The surface at stake is a groove-like patch on a small bacterial toxin, where helices rich in glutamate and leucine lie beside a short apolar strand. The target is a type II toxin-antitoxin system toxin of the RelE/ParE family, from Pseudomonadota; the sequence may be one domain of a longer protein. The binder is a nanobody, a single antibody domain that reaches its target mainly through three loops, CDR1, CDR2 and CDR3. Structures and binding outcomes alike are computed estimates, and none has been measured. Residues are numbered sequentially along each chain, not by an antibody scheme.

Target sequence: MAWKVVLLPQAEAELSALPKDMQARFLHIAELLEAFGPQRVGMPHIRPIQGKLWEIRMTGRDGIARALYVAMSGRRLQVLHVFVKKTEKTPPQAIETALGRLKEAT

Starting binder: QVQLQESGGGLVQPGGSLRLSCAASGSLFSLDSMGWYRQVPGKERELVATITARGSTNFADSARGRFTISRGNAKNTVYLQMNNLKPEDTAVYYCWSERRFSPNGETWGQGTQVTVSS

This is the structural model for those sequences.
């Protein structure tokens, strides 16, 4: 069955601040997730971070961005936080931001 | 907040052409589906044309072959080229947007009048 990718308003604002090529990369991966489900998509497009938290990997020629999400009931993938990645590791602050937003939304 | 502003409506003779424009202000135009609906007083709004973020189009039967829809992502604008206009095309034309990844993300413009009359 089809999945749905949904952004929190804060994540939507963060995505809109990225270059348009990164927005297009997000769209591509989100379409794959909606068509095939998160279990069938896998690397290099997504990977687990911790607990319920996963990341969409928007890698481009001139930059790296990530979208942190969780799977919710009703086949919904809730995107919590979008950010530019400066290092190999997901910053702890990005994880804290995403988890804080999740707590507020649930 | 996405806001939509239409332009290009007006009075035109049968057989004429008009190009409608809809400028979107807001963050995610490049991810949204866009389109045009029209409404004759006393009737429901009806679909005219839609275009997805990737450029896939859909047309009502009444528009197919006469109208084209395109999007200029650099300008956050969607266009409806209307050729061979008929009196039946007289209506208020509304720009429409569906936010791809937001619940309840549908947005409408204020509308622009198109009148096809001799």
């Amino acid at each position: 069955m089809a999945w749905k990718v949904v952004l929190l308003p804060q994540a939507e604002a963060e995505l809109s601040a990225l270059p348009k090529d990164m927005q297009a990369r997000f769209l591509h991966i989100a379409e794959l997730l909606e068509a095939f489900g998160p279990q069938r998509v896998g690397m290099p497009h997504i990977r687990p971070i911790q607990g319920k938290l996963w990341e969409i990997r928007m890698t481009g020629r001139d930059g790296i961005a990530r979208a942190l999400y969780v799977a919710m009931s009703g086949r919904r993938l809730q995107v919590l936080h979008v950010f530019v990645k400066k290092t190999e590791k997901t910053p702890p602050q990005a994880i804290e931001t995403a988890l804080g937003r999740l707590k507020e939304a649930t | 907040q996405v806001q939509l502003q239409e332009s290009g409506g007006g009075l035109v003779q049968p057989g004429g052409s008009l190009r409608l424009s809809c400028a979107a202000s807001g963050s995610l135009f490049s991810l949204d589906s866009m389109g045009w609906y029209r409404q004759v007083p006393g009737k429901e709004r009806e679909l005219v044309a839609t275009i997805t973020a990737r450029g896939s189009t859909n047309f009502a039967d009444s528009a197919r072959g006469r109208f084209t829809i395109s999007r200029g992502n650099a300008k956050n604008t969607v266009y409806l080229q209307m050729n061979n206009l008929k009196p039946e095309d007289t209506a208020v034309y509304y720009c429409w947007s569906e936010r791809r990844f937001s619940p309840n993300g549908e947005t409408w413009g204020q509308g622009t009048q198109v009148t096809v009359s001799s």

In the starting model, the binder's Phe101, in CDR3, sits among the target's Val5, Leu7, Phe26, Leu27 and Ala30, and its backbone hydrogen-bonds with that of Leu7. Around this apolar center lie charge pairs: binder Arg54 (CDR2) with target Glu31, Arg99 with Glu12, and Arg100 with Glu34. From CDR1, Leu28 rests against the target's Glu12, Leu15 and Ser16, Leu31 against Gln23 and Leu27, and Ser30 hydrogen-bonds to Gln23. Ser102 hydrogen-bonds to Glu12, and Pro103 lies against Val6. This design is the first incumbent, the one each candidate must beat.

The first candidate joins S30V in CDR1 to R100Q in CDR3. Ser30 hydrogen-bonds to the target's Gln23, and Arg100 pairs with its Glu34. What is modeled here is the two edits together, and they appear to impair binding, so the incumbent stays. The model offers no trustworthy placement for either new side chain. A likely factor is lost polarity and charge: valine cannot hydrogen-bond through its side chain, and glutamine cannot form a salt bridge.

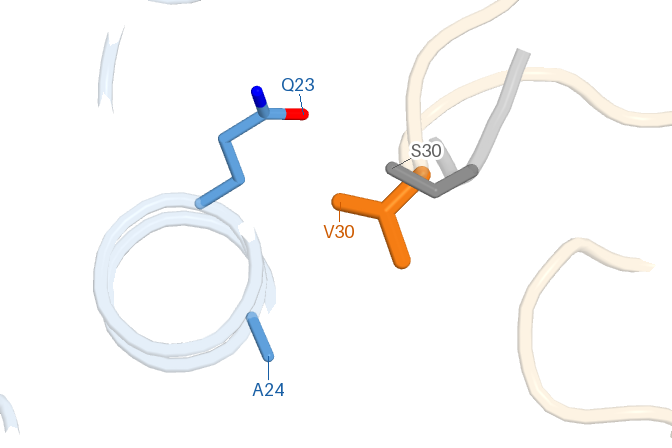
Close-up of S30V, with the old side chain in gray, the new one in orange and the target's Gln23 and Ala24 in blue. The close-ups each come from a single predicted structure, whose polar contacts are dashed; the text counts only contacts that most of the models share.

The next candidate pairs T52N in CDR2 with E98D in CDR3. Neither Thr52 nor Glu98 holds a steady contact with the target. The T52N and E98D variant shows improved predicted binding, and both edits carry forward into a new incumbent. The new side chains do not touch the target either. Elsewhere, the backbone of Arg100 gains a hydrogen bond to the target's Lys4, while Arg54 keeps its salt bridge but loses its packing on Glu31, and Pro103 loosens from Val6. These mixed changes do not clearly explain the gain, nor show which edit matters.

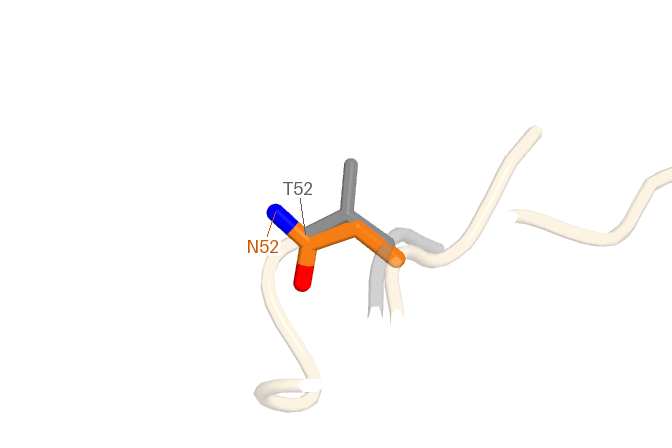
Close-up of T52N, where no target residue is near enough to be drawn.

R54Y and F101I come next. Arg54 pairs with the target's Glu31; Phe101 fills the apolar site around Leu7 and Phe26. Swapping in both edits is expected to leave a weaker binder, and the incumbent holds. The binder settles in a different pose, with Tyr54 hydrogen-bonding to Gln23 and lying against Gln23, Ala24 and Leu27, while Ile101 meets Pro9 and Glu12. Perhaps isoleucine, smaller and without a ring, fills the original site too poorly to hold the pose.

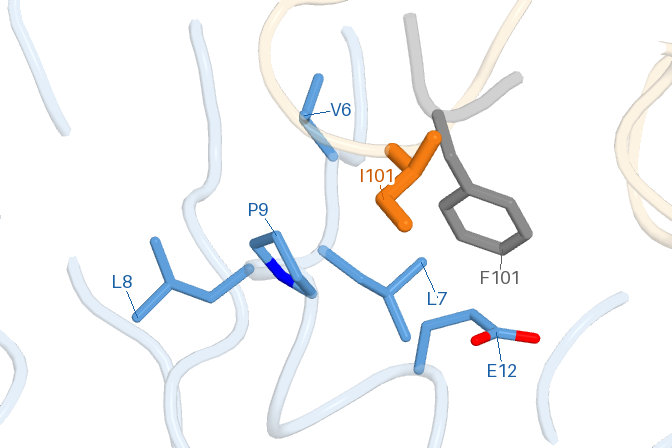
Close-up of F101I, with the old binder laid onto the new pose, beside the target's Val6, Leu7, Leu8, Pro9 and Glu12.

N104D is a single edit in CDR3, at an asparagine with no steady contact to the target. For the N104D variant, the predicted affinity holds about steady, and the incumbent is kept. Asp104 makes no steady contact either, which fits a position where a new negative charge has no close partner.

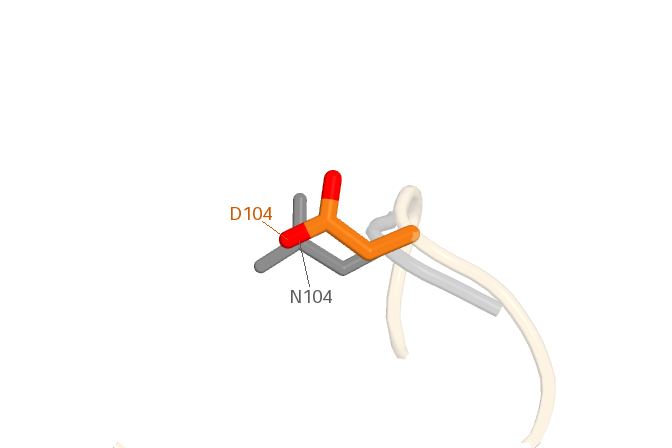
Close-up of N104D, where no target residue is near enough to be drawn.

P103D also stands alone. Pro103 now only grazes the target's Val6 and Leu7. What is modeled is a proline-to-aspartate change, and it appears to leave binding roughly unaffected; the incumbent remains. Asp103 does gain contacts, lying against Val6 and forming a salt bridge with the target's Arg76. The new charge pair may be offset by costs that the contacts do not reveal.

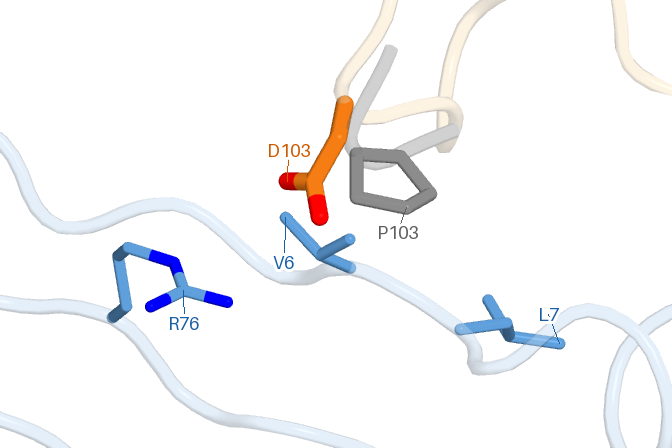
Close-up of P103D beside the target's Val6, Leu7 and Arg76.

F101Q and S102T alter neighbors in CDR3. Phe101 occupies the apolar site; Ser102, in the present incumbent, makes only slight contact with Val6. The F101Q and S102T variant shows much reduced predicted binding and is set aside. Neither new residue can be placed reliably. Glutamine's polar side chain is probably a poor match for the target's Val5, Leu7 and Phe26, though the edits are not separated.

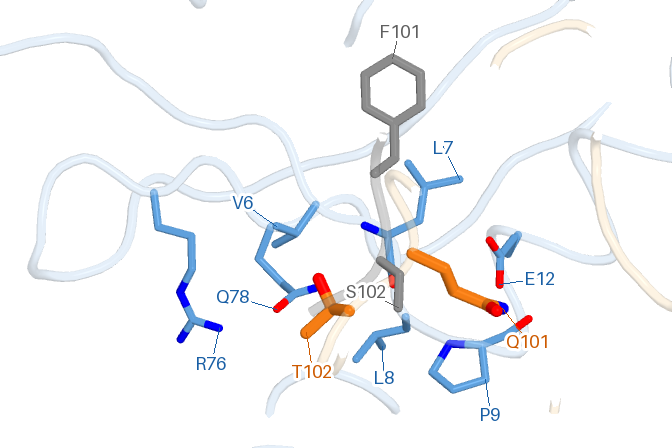
Close-up of F101Q and S102T, laid onto the earlier design's pose, near the target's Val6, Leu7, Leu8, Pro9, Glu12, Arg76 and Gln78.

R54G is joined with S102K. Arg54 holds its salt bridge with the target's Glu31, and Ser102 still brushes Val6. Swapping in this pair is predicted to leave a far weaker binder, so the incumbent stands. No dependable contacts emerge for either residue. Glycine has no side chain with which to answer Glu31, a plausible part of the loss, but Lys102 may contribute too.

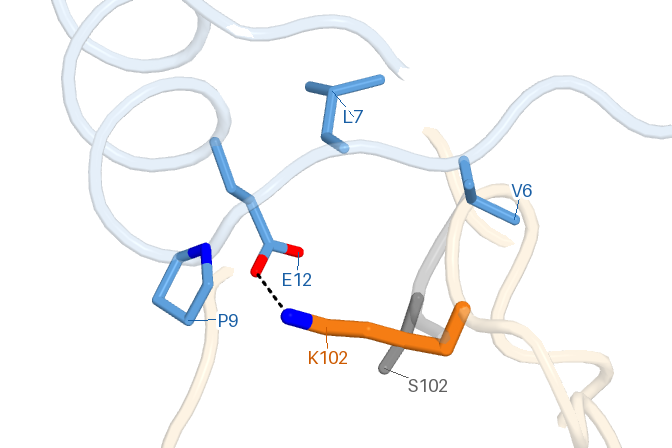
Close-up of S102K near the target's Val6, Leu7, Pro9 and Glu12.

R100Y tests one position alone. The side chain of Arg100 pairs with the target's Glu34, while its backbone hydrogen-bonds to Lys4. For the R100Y variant, the predicted affinity declines sharply, and the incumbent is unchanged. The modeled pose is too uncertain to assign contacts to Tyr100. Tyrosine is large enough to reach out but carries no positive charge, so the lost pairing with Glu34 is the likeliest reason.

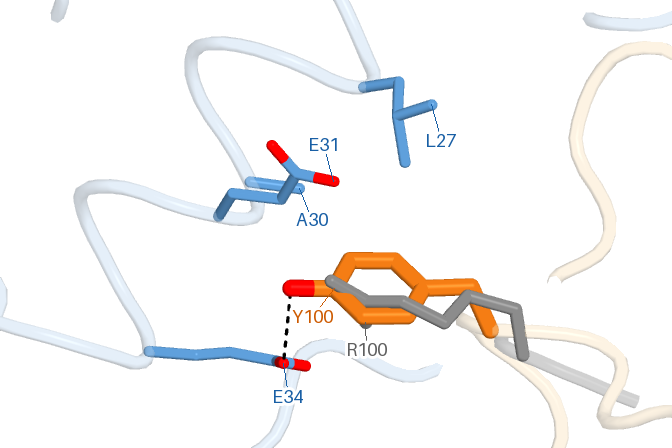
Close-up of R100Y beside the target's Leu27, Ala30, Glu31 and Glu34.

F101M is another single edit, at the phenylalanine held among Val5, Leu7, Phe26, Leu27 and Ala30 of the target. What is modeled is methionine in place of the ring, and it appears to impair binding severely; the incumbent survives. Met101 has no reliably modeled contacts. Since methionine is also apolar, greasiness alone seems insufficient, and the aromatic ring itself probably matters.

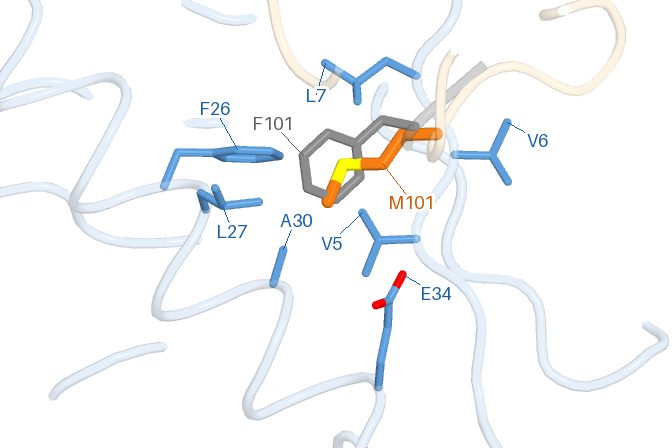
Close-up of F101M among the target's Val5, Val6, Leu7, Phe26, Leu27, Ala30 and Glu34.

A triple candidate combines R54Y, R100W and P103I. Arg54 and Arg100 pair with the target's Glu31 and Glu34, while Pro103 only skims Val6 and Leu7. The triple variant shows far lower predicted binding and is not adopted. None of the three new side chains finds a credible position. Two positive charges facing glutamates are gone, which is probably costly, although the share of each edit is unknown.

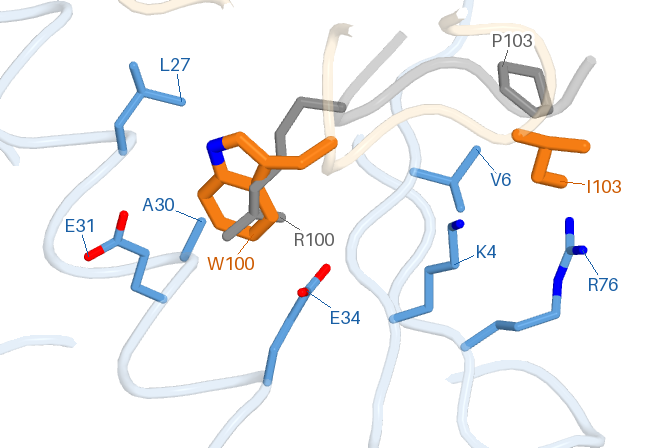
Close-up of R100W and P103I near the target's Lys4, Val6, Leu27, Ala30, Glu31, Glu34 and Arg76.

S30G, R54H and R100S arrive together. Ser30 hydrogen-bonds to the target's Gln23; the two arginines pair with Glu31 and Glu34. Swapping in all three is expected to leave a much weaker binder, and the incumbent persists. The model gives no firm contacts for the replacements. Serine is short and neutral, so it cannot replace Arg100's salt bridge, a probable contributor among the three.

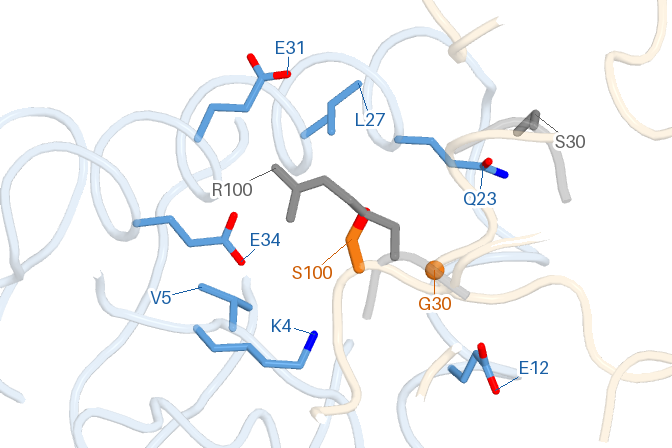
Close-up of S30G and R100S, laid onto the earlier design's pose, with the target's Lys4, Val5, Glu12, Gln23, Leu27, Glu31 and Glu34.

L28H is combined with R54Y. Leu28 rests on the target's Glu12, Leu15 and Ser16, and Arg54 pairs with Glu31. For the L28H and R54Y variant, the predicted affinity falls steeply, leaving the incumbent in place. Where His28 and Tyr54 would sit remains unclear. Histidine is more polar than leucine and may suit Leu15 less well, but the loss of Arg54's charge could weigh as much.

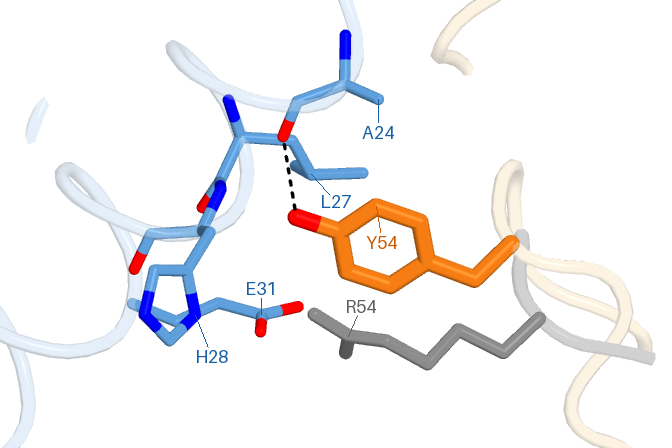
Close-up of R54Y beside the target's Ala24, Leu27, His28 and Glu31.

M34V changes a CDR1 residue that has no steady contact with the target. What is modeled is one apolar side chain replacing another, and it appears to enhance binding; M34V carries forward into a new incumbent. Val34 does not touch the target either. Any benefit is therefore presumably indirect, perhaps through packing within the nanobody, but the contacts do not explain it.

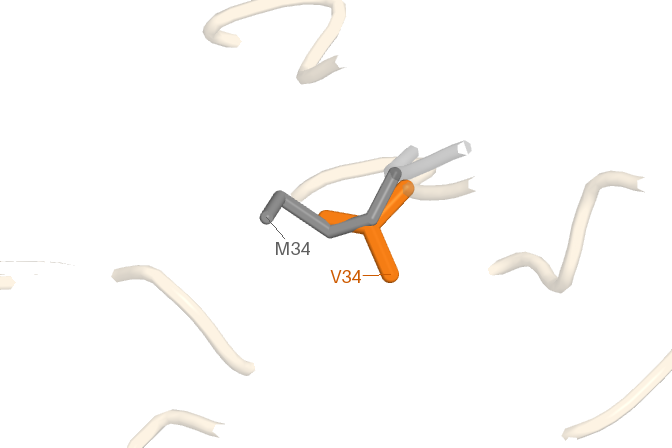
Close-up of M34V, where no target residue is near enough to be drawn.

L28R, R100F and S102R follow as a set. Leu28 lies against Glu12, Leu15 and Ser16 of the target; Arg100 pairs with Glu34 but also sits near the like-charged Lys4; Ser102 barely meets Val6. The L28R, R100F and S102R variant shows drastically reduced predicted binding, and the incumbent stays. No new contact can be assigned with confidence. Phenylalanine removes the charge that answers Glu34, a likely penalty that the added arginines do not evidently repay.

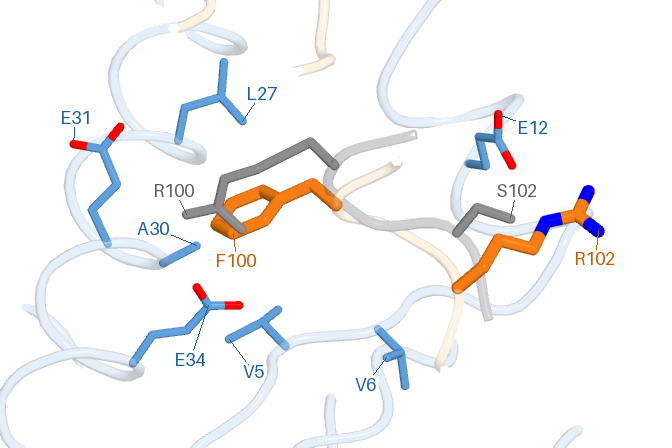
Close-up of R100F and S102R near the target's Val5, Val6, Glu12, Leu27, Ala30, Glu31 and Glu34.

L28I, D32Q and N104D form the next set. Leu28 packs on Glu12, Leu15 and Ser16, whereas Asp32 and Asn104 have no steady target contact. Swapping in all three is predicted to leave a stronger binder, and all three carry forward in a new incumbent. Ile28 keeps the same three neighbors. Arg100 now packs on and pairs with Glu31 while still pairing with Glu34, and Leu31 gains Leu15; Arg99 loses its salt bridge with Glu12, and Arg100 its backbone bond to Lys4. The stronger charge pairing at Arg100 may help, but no single edit can be credited; N104D alone made little difference in an earlier background.

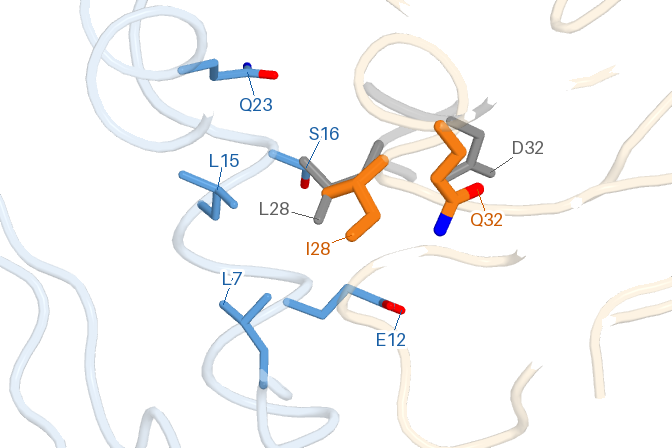
Close-up of L28I and D32Q near the target's Leu7, Glu12, Leu15, Ser16 and Gln23.

S27A trims a CDR1 serine that lightly touches the target's Glu12, Ala13 and Ser16. For the S27A variant, the predicted affinity declines, and the incumbent is retained. Ala27 keeps only faint contact with Glu12 and Ser16, while Arg99 regains its salt bridge with Glu12. That gain makes the decline hard to explain from contacts; loss of the serine's polar hydroxyl is one possibility.

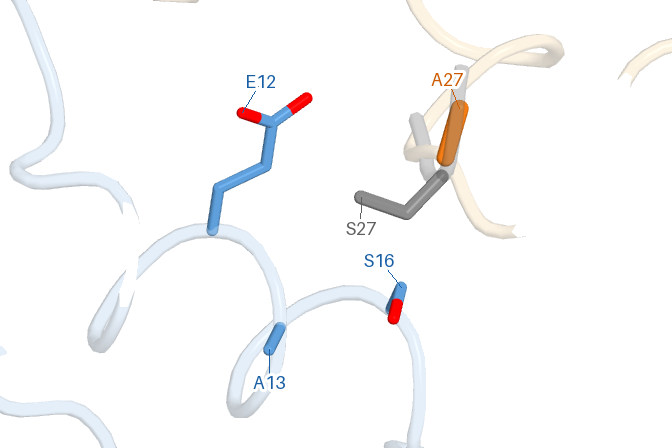
Close-up of S27A beside the target's Glu12, Ala13 and Ser16.

S27V, R54M and R100K are tried together. Ser27 makes light contact, Arg54 pairs with Glu31, and Arg100 pairs with both Glu31 and Glu34. What is modeled is this triple change, and it appears to impair binding greatly, so the incumbent is untouched. The new side chains have no dependable placement. Lys100 preserves a positive charge, but Met54 does not, so the lost pairing at position 54 may contribute.

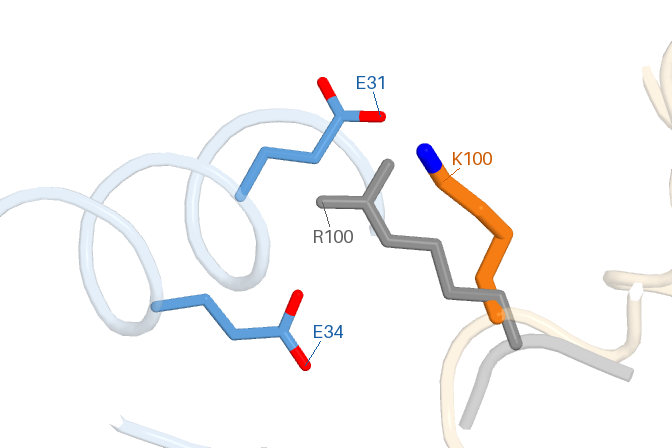
Close-up of R100K beside the target's Glu31 and Glu34.

F101W and S102N again alter the CDR3 neighbors. Phe101 still fills the apolar site, and Ser102 now hydrogen-bonds to the target's Glu12. The F101W and S102N variant shows very much weaker predicted binding, and the incumbent remains. Neither replacement has a trustworthy set of contacts. Tryptophan is aromatic but bulkier than phenylalanine, so it may not fit the same space, though S102N could share the blame.

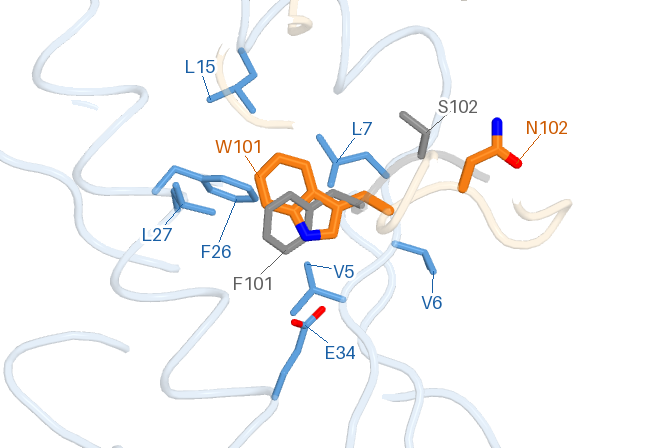
Close-up of F101W and S102N among the target's Val5, Val6, Leu7, Leu15, Phe26, Leu27 and Glu34.

The overall best is therefore the design carrying T52N, E98D, M34V, L28I, D32Q and N104D. It is predicted to bind far better than the starting nanobody, with moderate confidence in its modeled interface.

Best binder: QVQLQESGGGLVQPGGSLRLSCAASGSIFSLQSVGWYRQVPGKERELVATINARGSTNFADSARGRFTISRGNAKNTVYLQMNNLKPEDTAVYYCWSDRRFSPDGETWGQGTQVTVSS

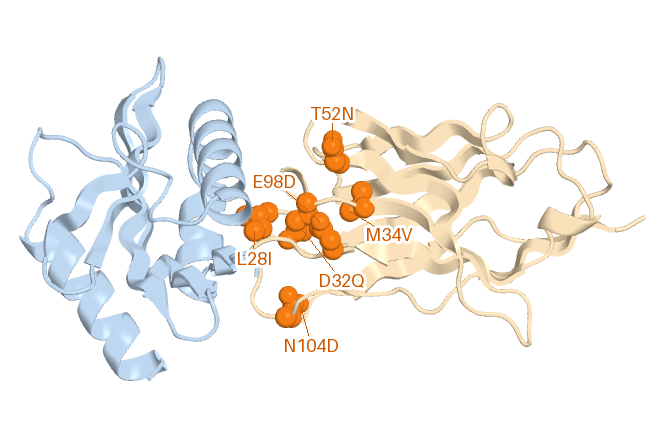
The whole complex, with the target in pale blue, the binder in pale orange and the side chains that differ from the start as orange spheres.

What the predictions favor on this target is an aromatic anchor ringed by positive charge. Position 101 wants phenylalanine: methionine fails alone, and isoleucine, glutamine and tryptophan fail in company. Position 100 favors arginine, facing Glu31 and Glu34; tyrosine alone is costly, while the lysine result is clouded by other edits. Arginine at 54 also looks worth keeping opposite Glu31, though it was never changed alone. Position 28 suits leucine or isoleucine against Leu15, with histidine and arginine doubtful. Serine is the safer choice at 27, and probably at 30 and 102, where replacements came only in losing combinations. Position 103 tolerates aspartate. Gains can also come from residues that never touch the target, as M34V shows. Above all, avoid giving up the ring at 101 or the positive charge at 100.